Q: What does this binder cover on its target, and where do the two start from?

A: The target is a domain of transcription elongation factor SPT5. The binder, a nanobody, lies across one face built from neighbouring strands and the loops beside them. That face mixes a greasy, aromatic patch with exposed backbone and charged side chains of both signs. The structures and the binding outcomes discussed here are all computed, not measured, so whether any of these designs really binds is unknown.

Q: Here are the two chains, each numbered straight along the sequence shown, not by an antibody scheme.
Target: GSSGSSGMSRGRGRRDNELIGQTVRISQGPYKGYIGVVKDATESTARVELHSTCQTISVDRQRLTTVGSRR
Starting nanobody, the first parent: QVQLQESGGGLVQAGGSLRLSCAASGQTSSIDAMGWFRQAPGKEREFVALIDSRIDLTYYADSVQGRFTISRDNAETTVYLQMNSLKPEDTAVYYCAARDKDGGDSEEGYGYWGQGTQVTVSS

Here is the predicted structure of the unmutated complex.
């Protein structure tokens, strides 16, 4: 049917609820170094409420690293 | 829907200065951030500068850091790029771009683009 054949995503669905609520650090790009909490996420982007300003920004998910996942 | 219109491009000698403007119109309250990109002949488009006034962030590509300044006129939703100490390698078409809450922070996340303005730096 749709354009784009076959090649279904192998991963999770379109929303990644496991990321929501987690504390993340932005490790690349213009927002590198900011830390915040993920308020919403899709397969490609995340809305992150920053600790420092309490403002919410949108960043590519691949730029995020979860904080405290060292165990 | 947002529309962007660049102005201020032109021909300038090396070492000179030029200021570009980008006026945003339409549903401008939906814009999260605005920036500048450029594309030189035969090269891929590259990031130049970003302003995110909600968090007082300005950010620059290494190649222009210290020479270019991005700023914003809050009253008019106009963004400026002050380009100082221009070099021949700064010659490019400069594009204003904007992104809303649905776009991430890479180039692909910018959903709104101007038509571009030519900057030519002669030696």
């Amino acid at each position: 049917g749709s354009s784009g054949s076959s090649g279904m995503s192998r991963g999770r669905g379109r929303r990644d609820n496991e990321l929501i609520g987690q504390t993340v650090r932005i490790s690349q790009g213009p927002y590198k170094g900011y830390i915040g909490v993920v308020k919403d996420a899709t397969e490609s982007t995340a809305r992150v409420e920053l600790h420092s300003t309490c403002q919410t920004i949108s960043v590519d998910r691949q730029r995020l690293t979860t904080v405290g996942s060292r165990r | 829907q947002v529309q962007l219109q660049e102005s201020g491009g032109g021909l300038v000698q090396a070492g000179g200065s030029l200021r570009l403007s980008c006026a945003a119109s339409g549903q401008t309250s939906s814009i999260d951030a605005m920036g500048w990109f450029r594309q030189a002949p035969g090269k891929e488009r590259e990031f130049v500068a970003l302003i995110d006034s909600r968090i007082d962030l300005t950010y620059y590509a290494d190649s222009v850091q210290g020479r270019f300044t991005i700023s914003r006129d809050n009253a008019e939703t106009t963004v400026y790029l002050q380009m100082n100490s221009l070099k021949p390698e700064d010659t490019a078409v400069y594009y204003c771009a904007a992104r809303d809450k649905d776009g991430g922070d890479s180039e692909e996340g910018y959903g709104y683009w101007g038509q571009g303005t030519q900057v030519t730096v002669s030696s």
Start with S to D at position 106, in CDR3. The parent's S106 hydrogen-bonds to the target's D60. Give me a call: keep, cut, or indifferent?

A: Cut; predicted binding worsens by a large margin, and the parent stays. The model finds no placement for D106 that it trusts. A likely reason is charge: aspartate brings a second negative group towards D60, where serine is small and neutral.

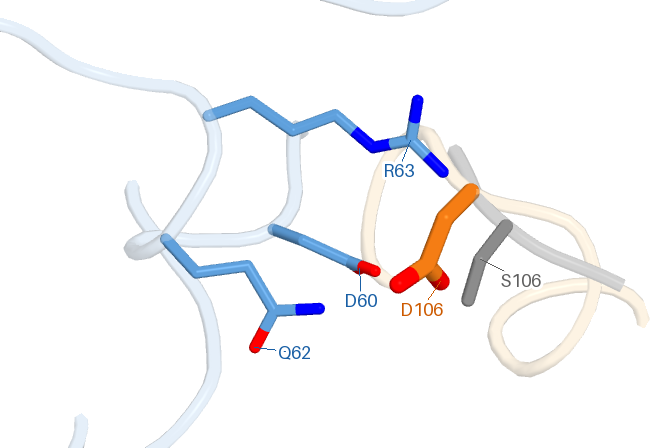
S to D at position 106, laid onto the parent's pose, with the target's D60, Q62 and R63; the old side chain is gray, the new one orange and the target blue. Throughout, dashed lines are the polar contacts of just the one model drawn; the description keeps to bonds found in a majority of the models.

Q: Next, a triple mutant: Y to M at position 59 in CDR2, with K to P at 101 and D to L at 105 in CDR3. In the parent, Y59 packs against the target's P30, and K101 uses its backbone to hydrogen-bond S58. D105 forms a salt bridge with R63, exchanges backbone hydrogen bonds with D60, and rests against P30, Y31 and V59. Do we lose affinity?

A: Yes, predicted affinity falls sharply, and the parent is unchanged. None of the three new residues has a reliable modelled contact. Leucine cannot form the salt bridge with R63, which may contribute, but the swaps came together and the blame can't be divided.

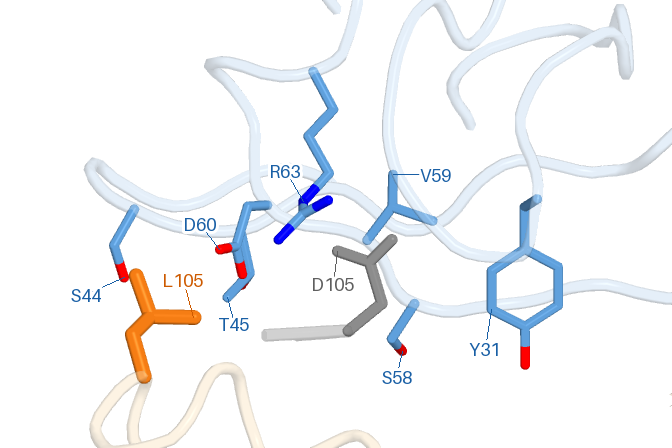
D to L at position 105, laid onto the parent's pose, with target residues including Y31, V59, D60 and R63.

Q: Now Y to R at 59, R to F at 99 and S to Y at 106. Y59 still sits on P30 and S106 still bonds to D60. R99, in CDR3, lies against the target's Y31, hydrogen-bonds to it, and also bonds to the backbone of S58. What does this mutant do to the strength of the complex?

A: It is predicted to weaken it greatly, so the parent stands. The model can't settle where the new side chains go. Phenylalanine has no polar group to replace arginine's hydrogen bonds, a plausible part of the loss, though this mutant alone doesn't show which swap matters most.

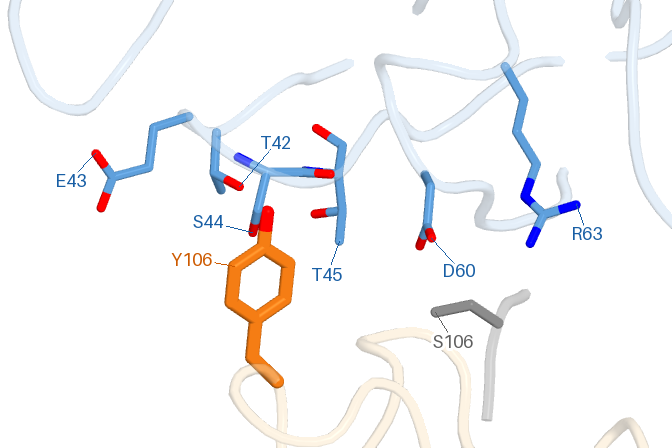
S to Y at position 106, laid onto the parent's pose, with target residues including T45, D60 and R63.

Q: Three CDR2 swaps: L to Y at 50, R to W at 54 and Y to P at 59. L50 packs on P30 and Y31, and Y59 on P30. R54 hydrogen-bonds to the side chain of Q55 and the backbone of T56. Classify the variant as affinity-enhancing, affinity-reducing, or neutral toward the target.

A: Affinity-reducing by prediction, and strongly so; the parent remains. No dependable contacts emerge for the new residues. Tryptophan lacks arginine's charge and much of its hydrogen-bonding capacity, which may hurt beside Q55 and T56, but the three effects can't be separated.

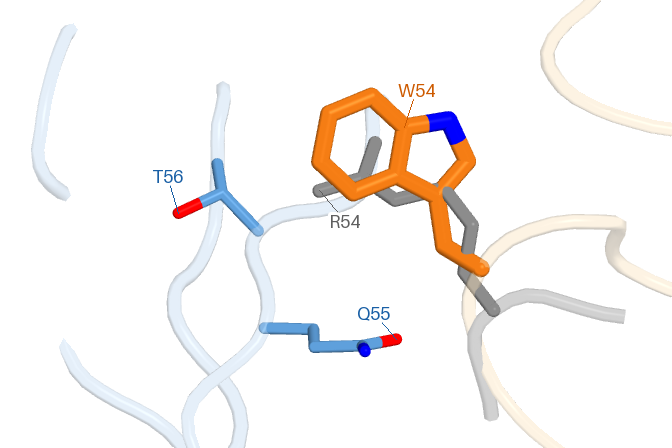
R to W at position 54, with the target's Q55 and T56.

Q: D to E at position 32, in CDR1. D32 forms a salt bridge with the target's R47. Keep, cut, or indifferent?

A: Keep; predicted binding improves, a plain gain, and E32 is carried into the new parent. Glutamate has the same negative charge on a slightly longer side chain, and it makes the same salt bridge with R47. The contacts therefore don't explain why it does better.

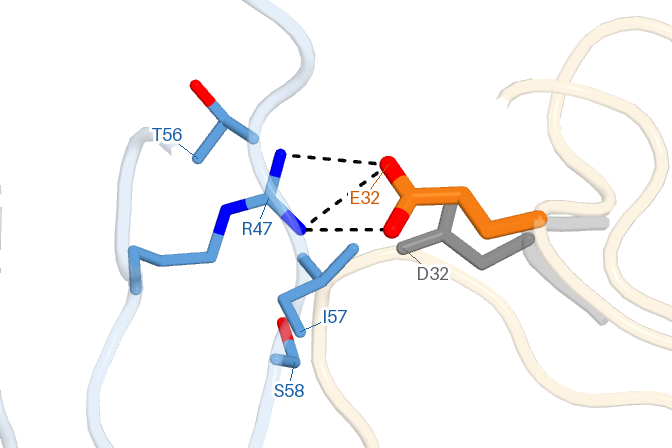
D to E at position 32, with the target's R47, T56, I57 and S58.

Q: With E32 in place, take R to K at position 54. In this parent R54 packs on Q55 and hydrogen-bonds to the backbone of T56. Do we lose affinity?

A: No, predicted affinity is about the same, so the parent keeps R54. K54 holds the bond to the T56 backbone but gives up the packing on Q55, and its positive charge lies near that of R47. Elsewhere, L50 picks up Y31 and I55 picks up I57. These small gains and losses may roughly cancel.

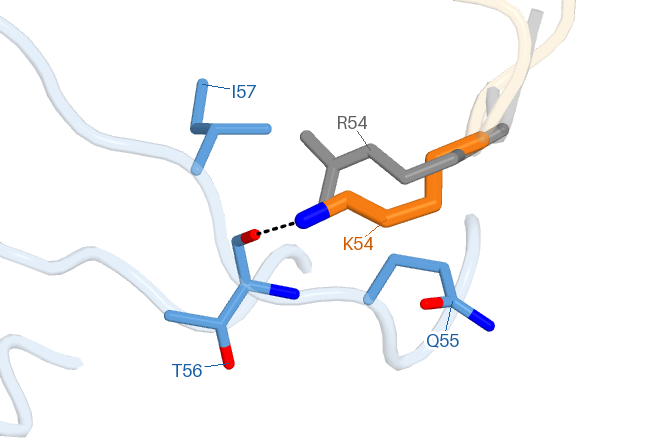
R to K at position 54, with the target's Q55, T56 and I57.

Q: R to N at position 99, on its own. R99 packs on Y31 and hydrogen-bonds to it. What does that do to the strength of the complex?

A: It is predicted to weaken it badly; the parent keeps R99. N99 has no trustworthy modelled position. Asparagine is polar but short and uncharged, so it probably can't cover Y31 as arginine does.

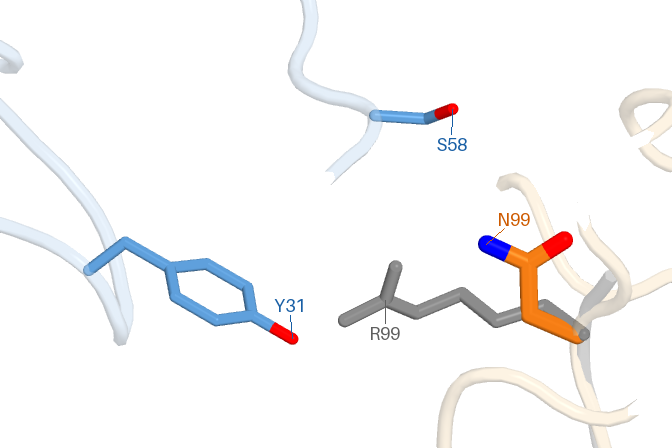
R to N at position 99, laid onto the parent's pose, with the target's Y31 and S58.

Q: R to P at 54, G to K at 103 and D to G at 105. R54 has its contacts with Q55 and T56, while G103, in CDR3, only grazes T45 and S58. D105 bridges to R63, bonds to the backbone of D60 and packs on P30, Y31 and V59. Enhancing, reducing, or neutral?

A: Affinity-reducing by prediction, with a large drop, and the parent holds. The new residues have no firm modelled contacts. Glycine at 105 leaves no side chain to meet R63, a likely cost, but the other two swaps may share the damage.

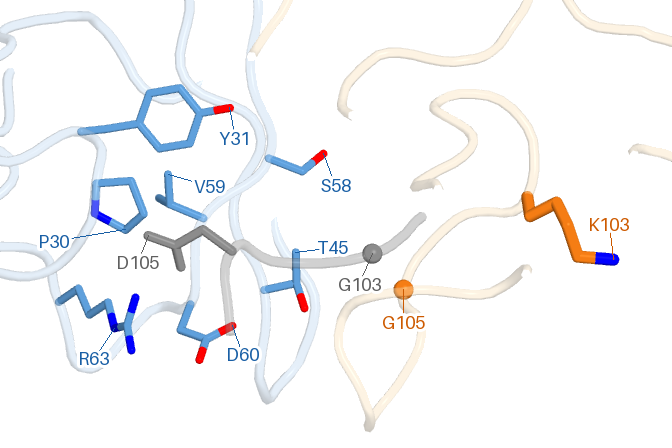
D to G at position 105 and G to K at 103, laid onto the parent's pose, with target residues including Y31, T45, D60 and R63.

Q: D to L at 52, I to N at 55 and G to Y at 104. D52 hydrogen-bonds to Y31 and packs on it. I55, also in CDR2, nestles among Y31, Y34, L50, T53 and Q55 of the target. G104 lightly brushes T45, S58, V59 and D60. Keep, cut, or indifferent?

A: Cut; predicted binding is far worse, and the parent is unchanged. The model offers no settled contacts for the replacements. Asparagine puts a polar group where isoleucine had a greasy one, a plausible problem, though not one this mutant isolates.

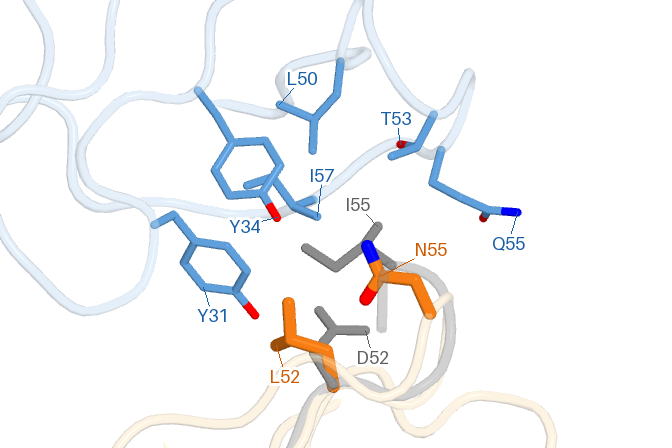
I to N at position 55 and D to L at 52, laid onto the parent's pose, with target residues including Y31, Y34, L50 and Q55.

Q: R to F at position 99 again, now alone and with E32 present. R99 packs on Y31 and hydrogen-bonds to it. Do we lose affinity?

A: Yes, predicted affinity falls heavily, so R99 stays in the parent. F99 gets no confident placement. An aromatic ring could in principle stack near Y31, but it brings neither charge nor hydrogen bonds, and that seems to matter. In this parent, the single swap is enough to cause a large loss.

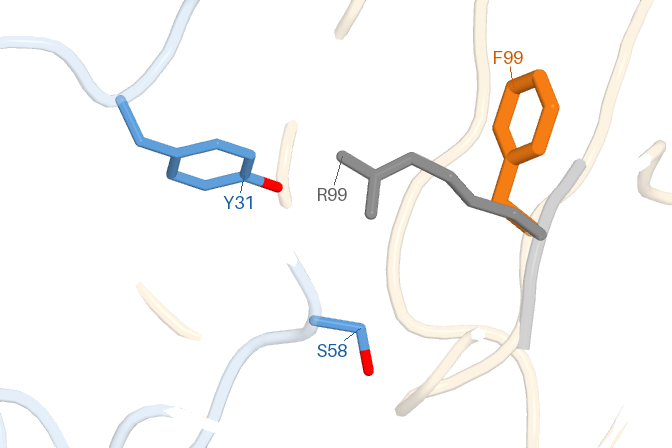
R to F at position 99, laid onto the parent's pose, with the target's Y31 and S58.

Q: S to D at position 106 returns too, this time beside E32. S106 still hydrogen-bonds to D60. What does it do to the strength of the complex?

A: It is predicted to weaken it greatly, as it did in the first parent, and S106 remains. Again the model can't place D106 reliably. Repulsion between two negative side chains, D106 and the target's D60, is still the simplest inference.

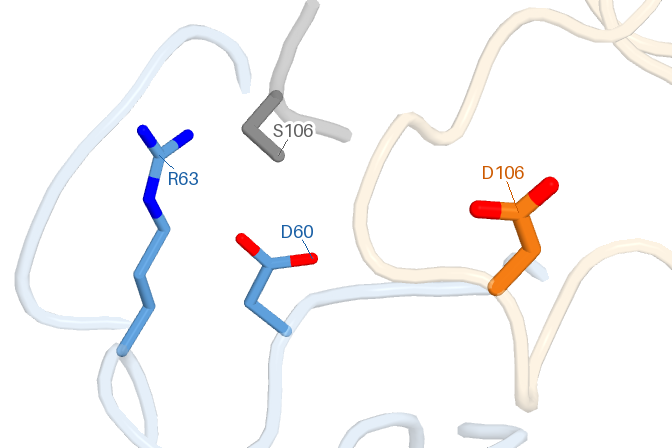
S to D at position 106, laid onto the parent's pose, with the target's D60 and R63.

Q: K to Q at 101, G to N at 103 and D to W at 105. K101 bonds to S58 through its backbone, G103 skims T45 and S58, and D105 has its salt bridge with R63 along with its D60 bond and packing. Classify the variant.

A: Affinity-reducing by prediction, again by a wide margin; the parent stands. No clear contacts replace the old ones. Tryptophan is large and uncharged, so it can't pair with R63, but the contribution of each swap stays unknown.

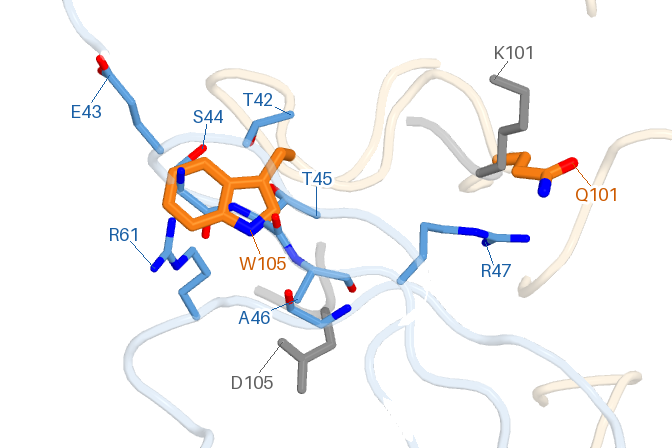
D to W at position 105 and K to Q at 101, laid onto the parent's pose, with target residues including T45, R47 and V59.

Q: D to Q at 52, R to Q at 99 and S to T at 106. D52 and R99 both pack on Y31 and hydrogen-bond to it, and S106 bonds to D60. Keep, cut, or indifferent?

A: Cut; predicted binding drops steeply, and the parent stays. The modelled interface is too uncertain to read new contacts from. Two charged residues around Y31 become neutral at once, which may be costly even though glutamine is polar. The threonine swap can't be judged separately.

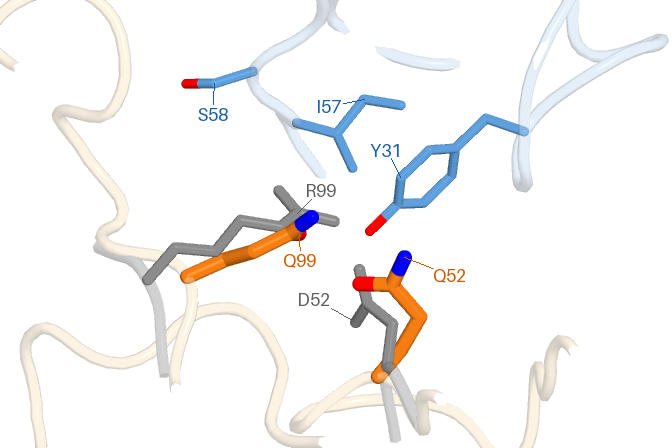
R to Q at position 99 and D to Q at 52, laid onto the parent's pose, with the target's Y31, I57 and S58.

Q: I to P at position 55, alone. I55 packs on Y31, Y34, L50, T53 and Q55. Do we lose affinity?

A: Yes, predicted affinity falls far, and the parent keeps I55. P55 has no dependable pose. Proline is also nonpolar, so greasiness alone doesn't seem to be enough; its smaller, rigid ring probably fills the pocket less well.

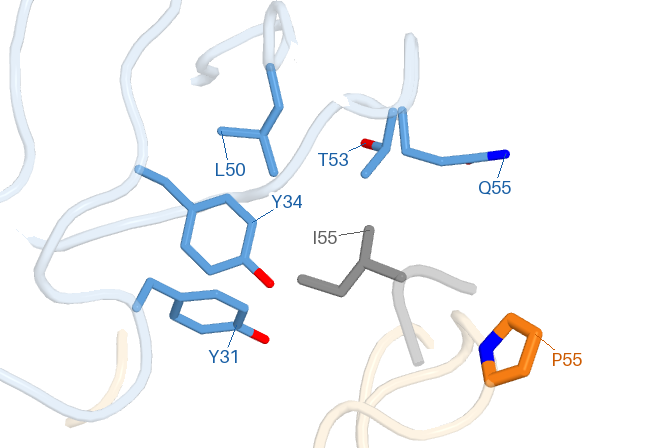
I to P at position 55, laid onto the parent's pose, with the target's Y31, Y34, L50, T53 and Q55.

Q: I to D at the same position, 55, replacing the same packing. What does it do to the strength of the complex?

A: It is predicted to weaken it severely; I55 stays. The model doesn't commit to a position for D55. A negative charge is poorly suited to a site lined by Y31, Y34 and L50, which is the likely reason.

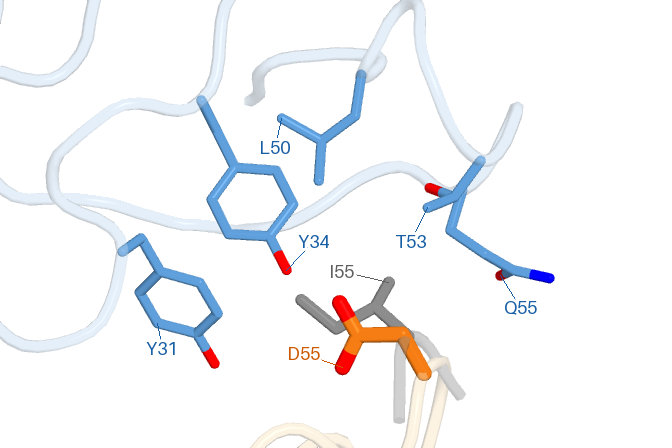
I to D at position 55, laid onto the parent's pose, with the target's Y31, Y34, L50, T53 and Q55.

Q: R to Q at 99, G to N at 104 and D to I at 105. R99 works on Y31, G104 makes only faint contact with T45, S58, V59 and D60, and D105 bridges to R63, bonds to D60 and packs nearby. Enhancing, reducing, or neutral?

A: Affinity-reducing by prediction, and markedly; no change to the parent. The new side chains lack convincing contacts. Isoleucine could keep some greasy packing but not the charge pairing with R63, a possible cause among three simultaneous swaps.

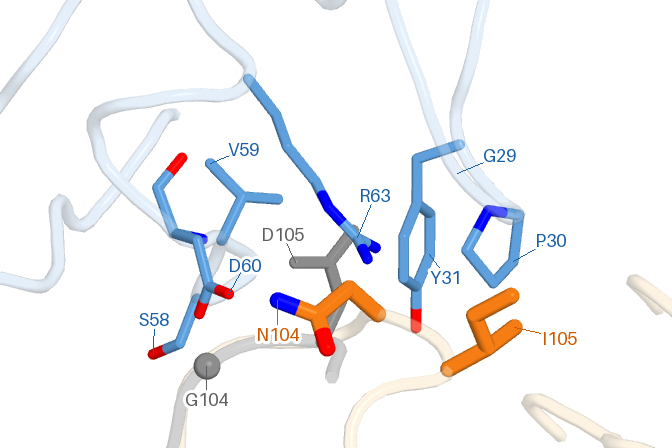
D to I at position 105 and G to N at 104, laid onto the parent's pose, with target residues including P30, Y31, D60 and R63.

Q: E to W at 32, G to H at 103 and D to Y at 105. E32 holds its salt bridge with R47, G103 lies lightly by T45 and S58, and D105 keeps its contacts with R63, D60 and the greasy patch. Keep, cut, or indifferent?

A: Cut; predicted binding is much worse, and the parent is retained. Nothing firm can be said about where the new residues sit. Two negative charges that pair with target arginines disappear together, which plausibly hurts, but the histidine may matter too.

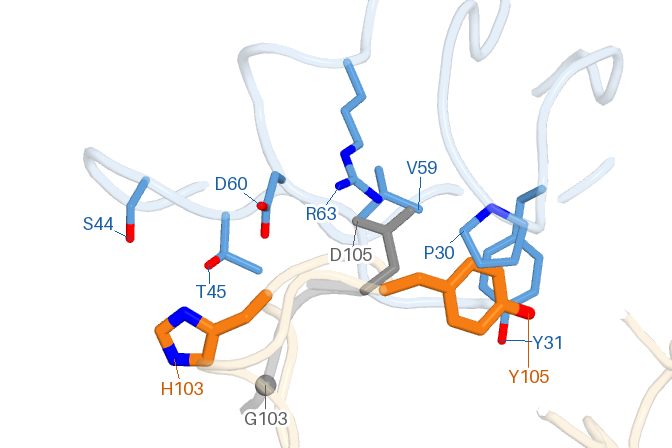
D to Y at position 105 and G to H at 103, laid onto the parent's pose, with target residues including Y31, T45, D60 and R63.

Q: E to N at 32, G to A at 104 and G to D at 111. E32 pairs with R47, G104 slightly touches T45, S58, V59 and D60, and G111, in CDR3, has no lasting contact with the target. Do we lose affinity?

A: Yes, predicted affinity falls a long way, so the parent is kept. The new residues have no reliable contacts. Asparagine has no charge to pair with R47, a likely factor, but even the small alanine can't be cleared or blamed here.

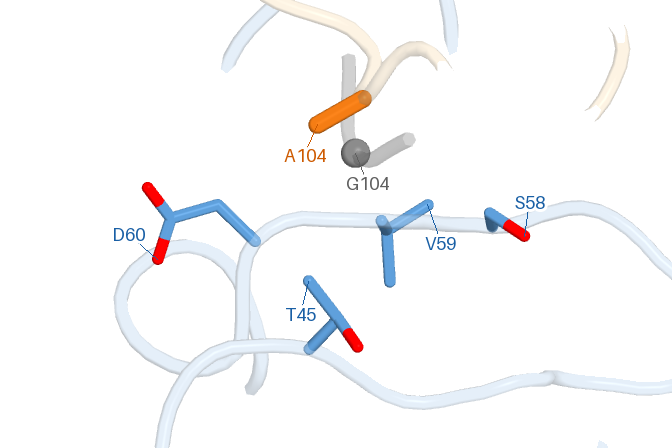
G to A at position 104, with the target's T45, S58, V59 and D60.

Q: L to M at 50, Y to F at 59 and K to R at 101. L50 and Y59 both pack on P30, and K101's backbone bonds to S58. What does this mutant do to the strength of the complex?

A: It is predicted to strengthen it, a plain gain, and all three swaps enter the new parent. M50 packs on P30 and Y31, F59 on G29 and P30, and L57 gains P30. R101 keeps the backbone bond to S58 and packs on R47, despite the like charges. Broader nonpolar packing around P30 may help, but no single swap can take the credit.

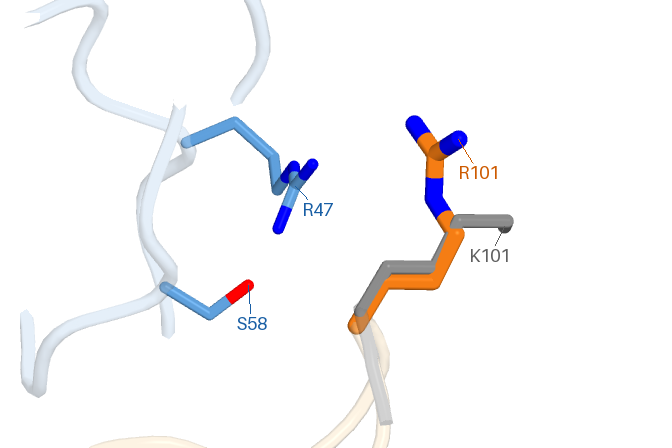
K to R at position 101, with the target's R47 and S58.

Q: Which design is best overall?

A: This last parent, with E32, M50, F59 and R101. It is predicted to bind far better than the starting nanobody, and its modelled interface is confident.
Best design: QVQLQESGGGLVQAGGSLRLSCAASGQTSSIEAMGWFRQAPGKEREFVAMIDSRIDLTFYADSVQGRFTISRDNAETTVYLQMNSLKPEDTAVYYCAARDRDGGDSEEGYGYWGQGTQVTVSS

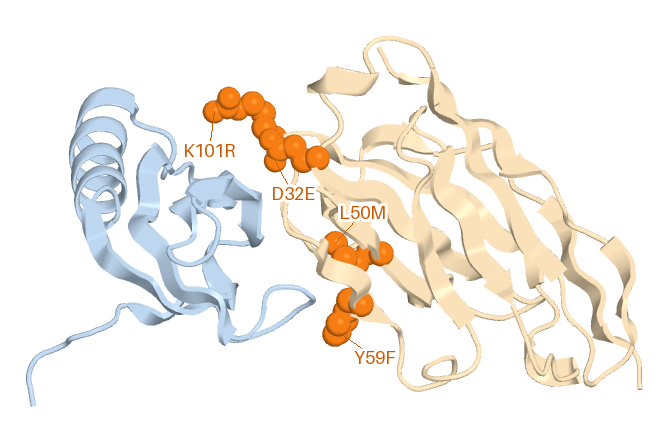
The whole final complex, with the target pale blue, the binder pale orange and the side chains that differ from the start shown as orange spheres.

Q: So what does this target want from a binder?

A: The predictions favor a greasy CDR2 flanked by well-placed charges. At 55, keep isoleucine against Y31, Y34 and L50: proline and aspartate each fail alone. Around P30, nonpolar side chains at 50 and 59 suit the surface, with methionine and phenylalanine favored as a pair alongside R101.

At 99, keep arginine on Y31; asparagine and phenylalanine each fail alone. At 106, keep the small, neutral serine beside D60 and avoid aspartate. At 32, a negative charge faces R47, and glutamate is favored over aspartate. At 54, arginine and lysine score about alike, so a positive side chain that reaches the T56 backbone seems sufficient.

Other lessons are more tentative, because the swaps came in groups. Every mutant that loses D105, the partner of R63, does badly, as does every one that replaces D52 beside Y31 or either glycine at 103 and 104. Keeping them is the cautious choice. At 101, the backbone bond to S58 persists with arginine, while the mutants carrying proline or glutamine there fare poorly.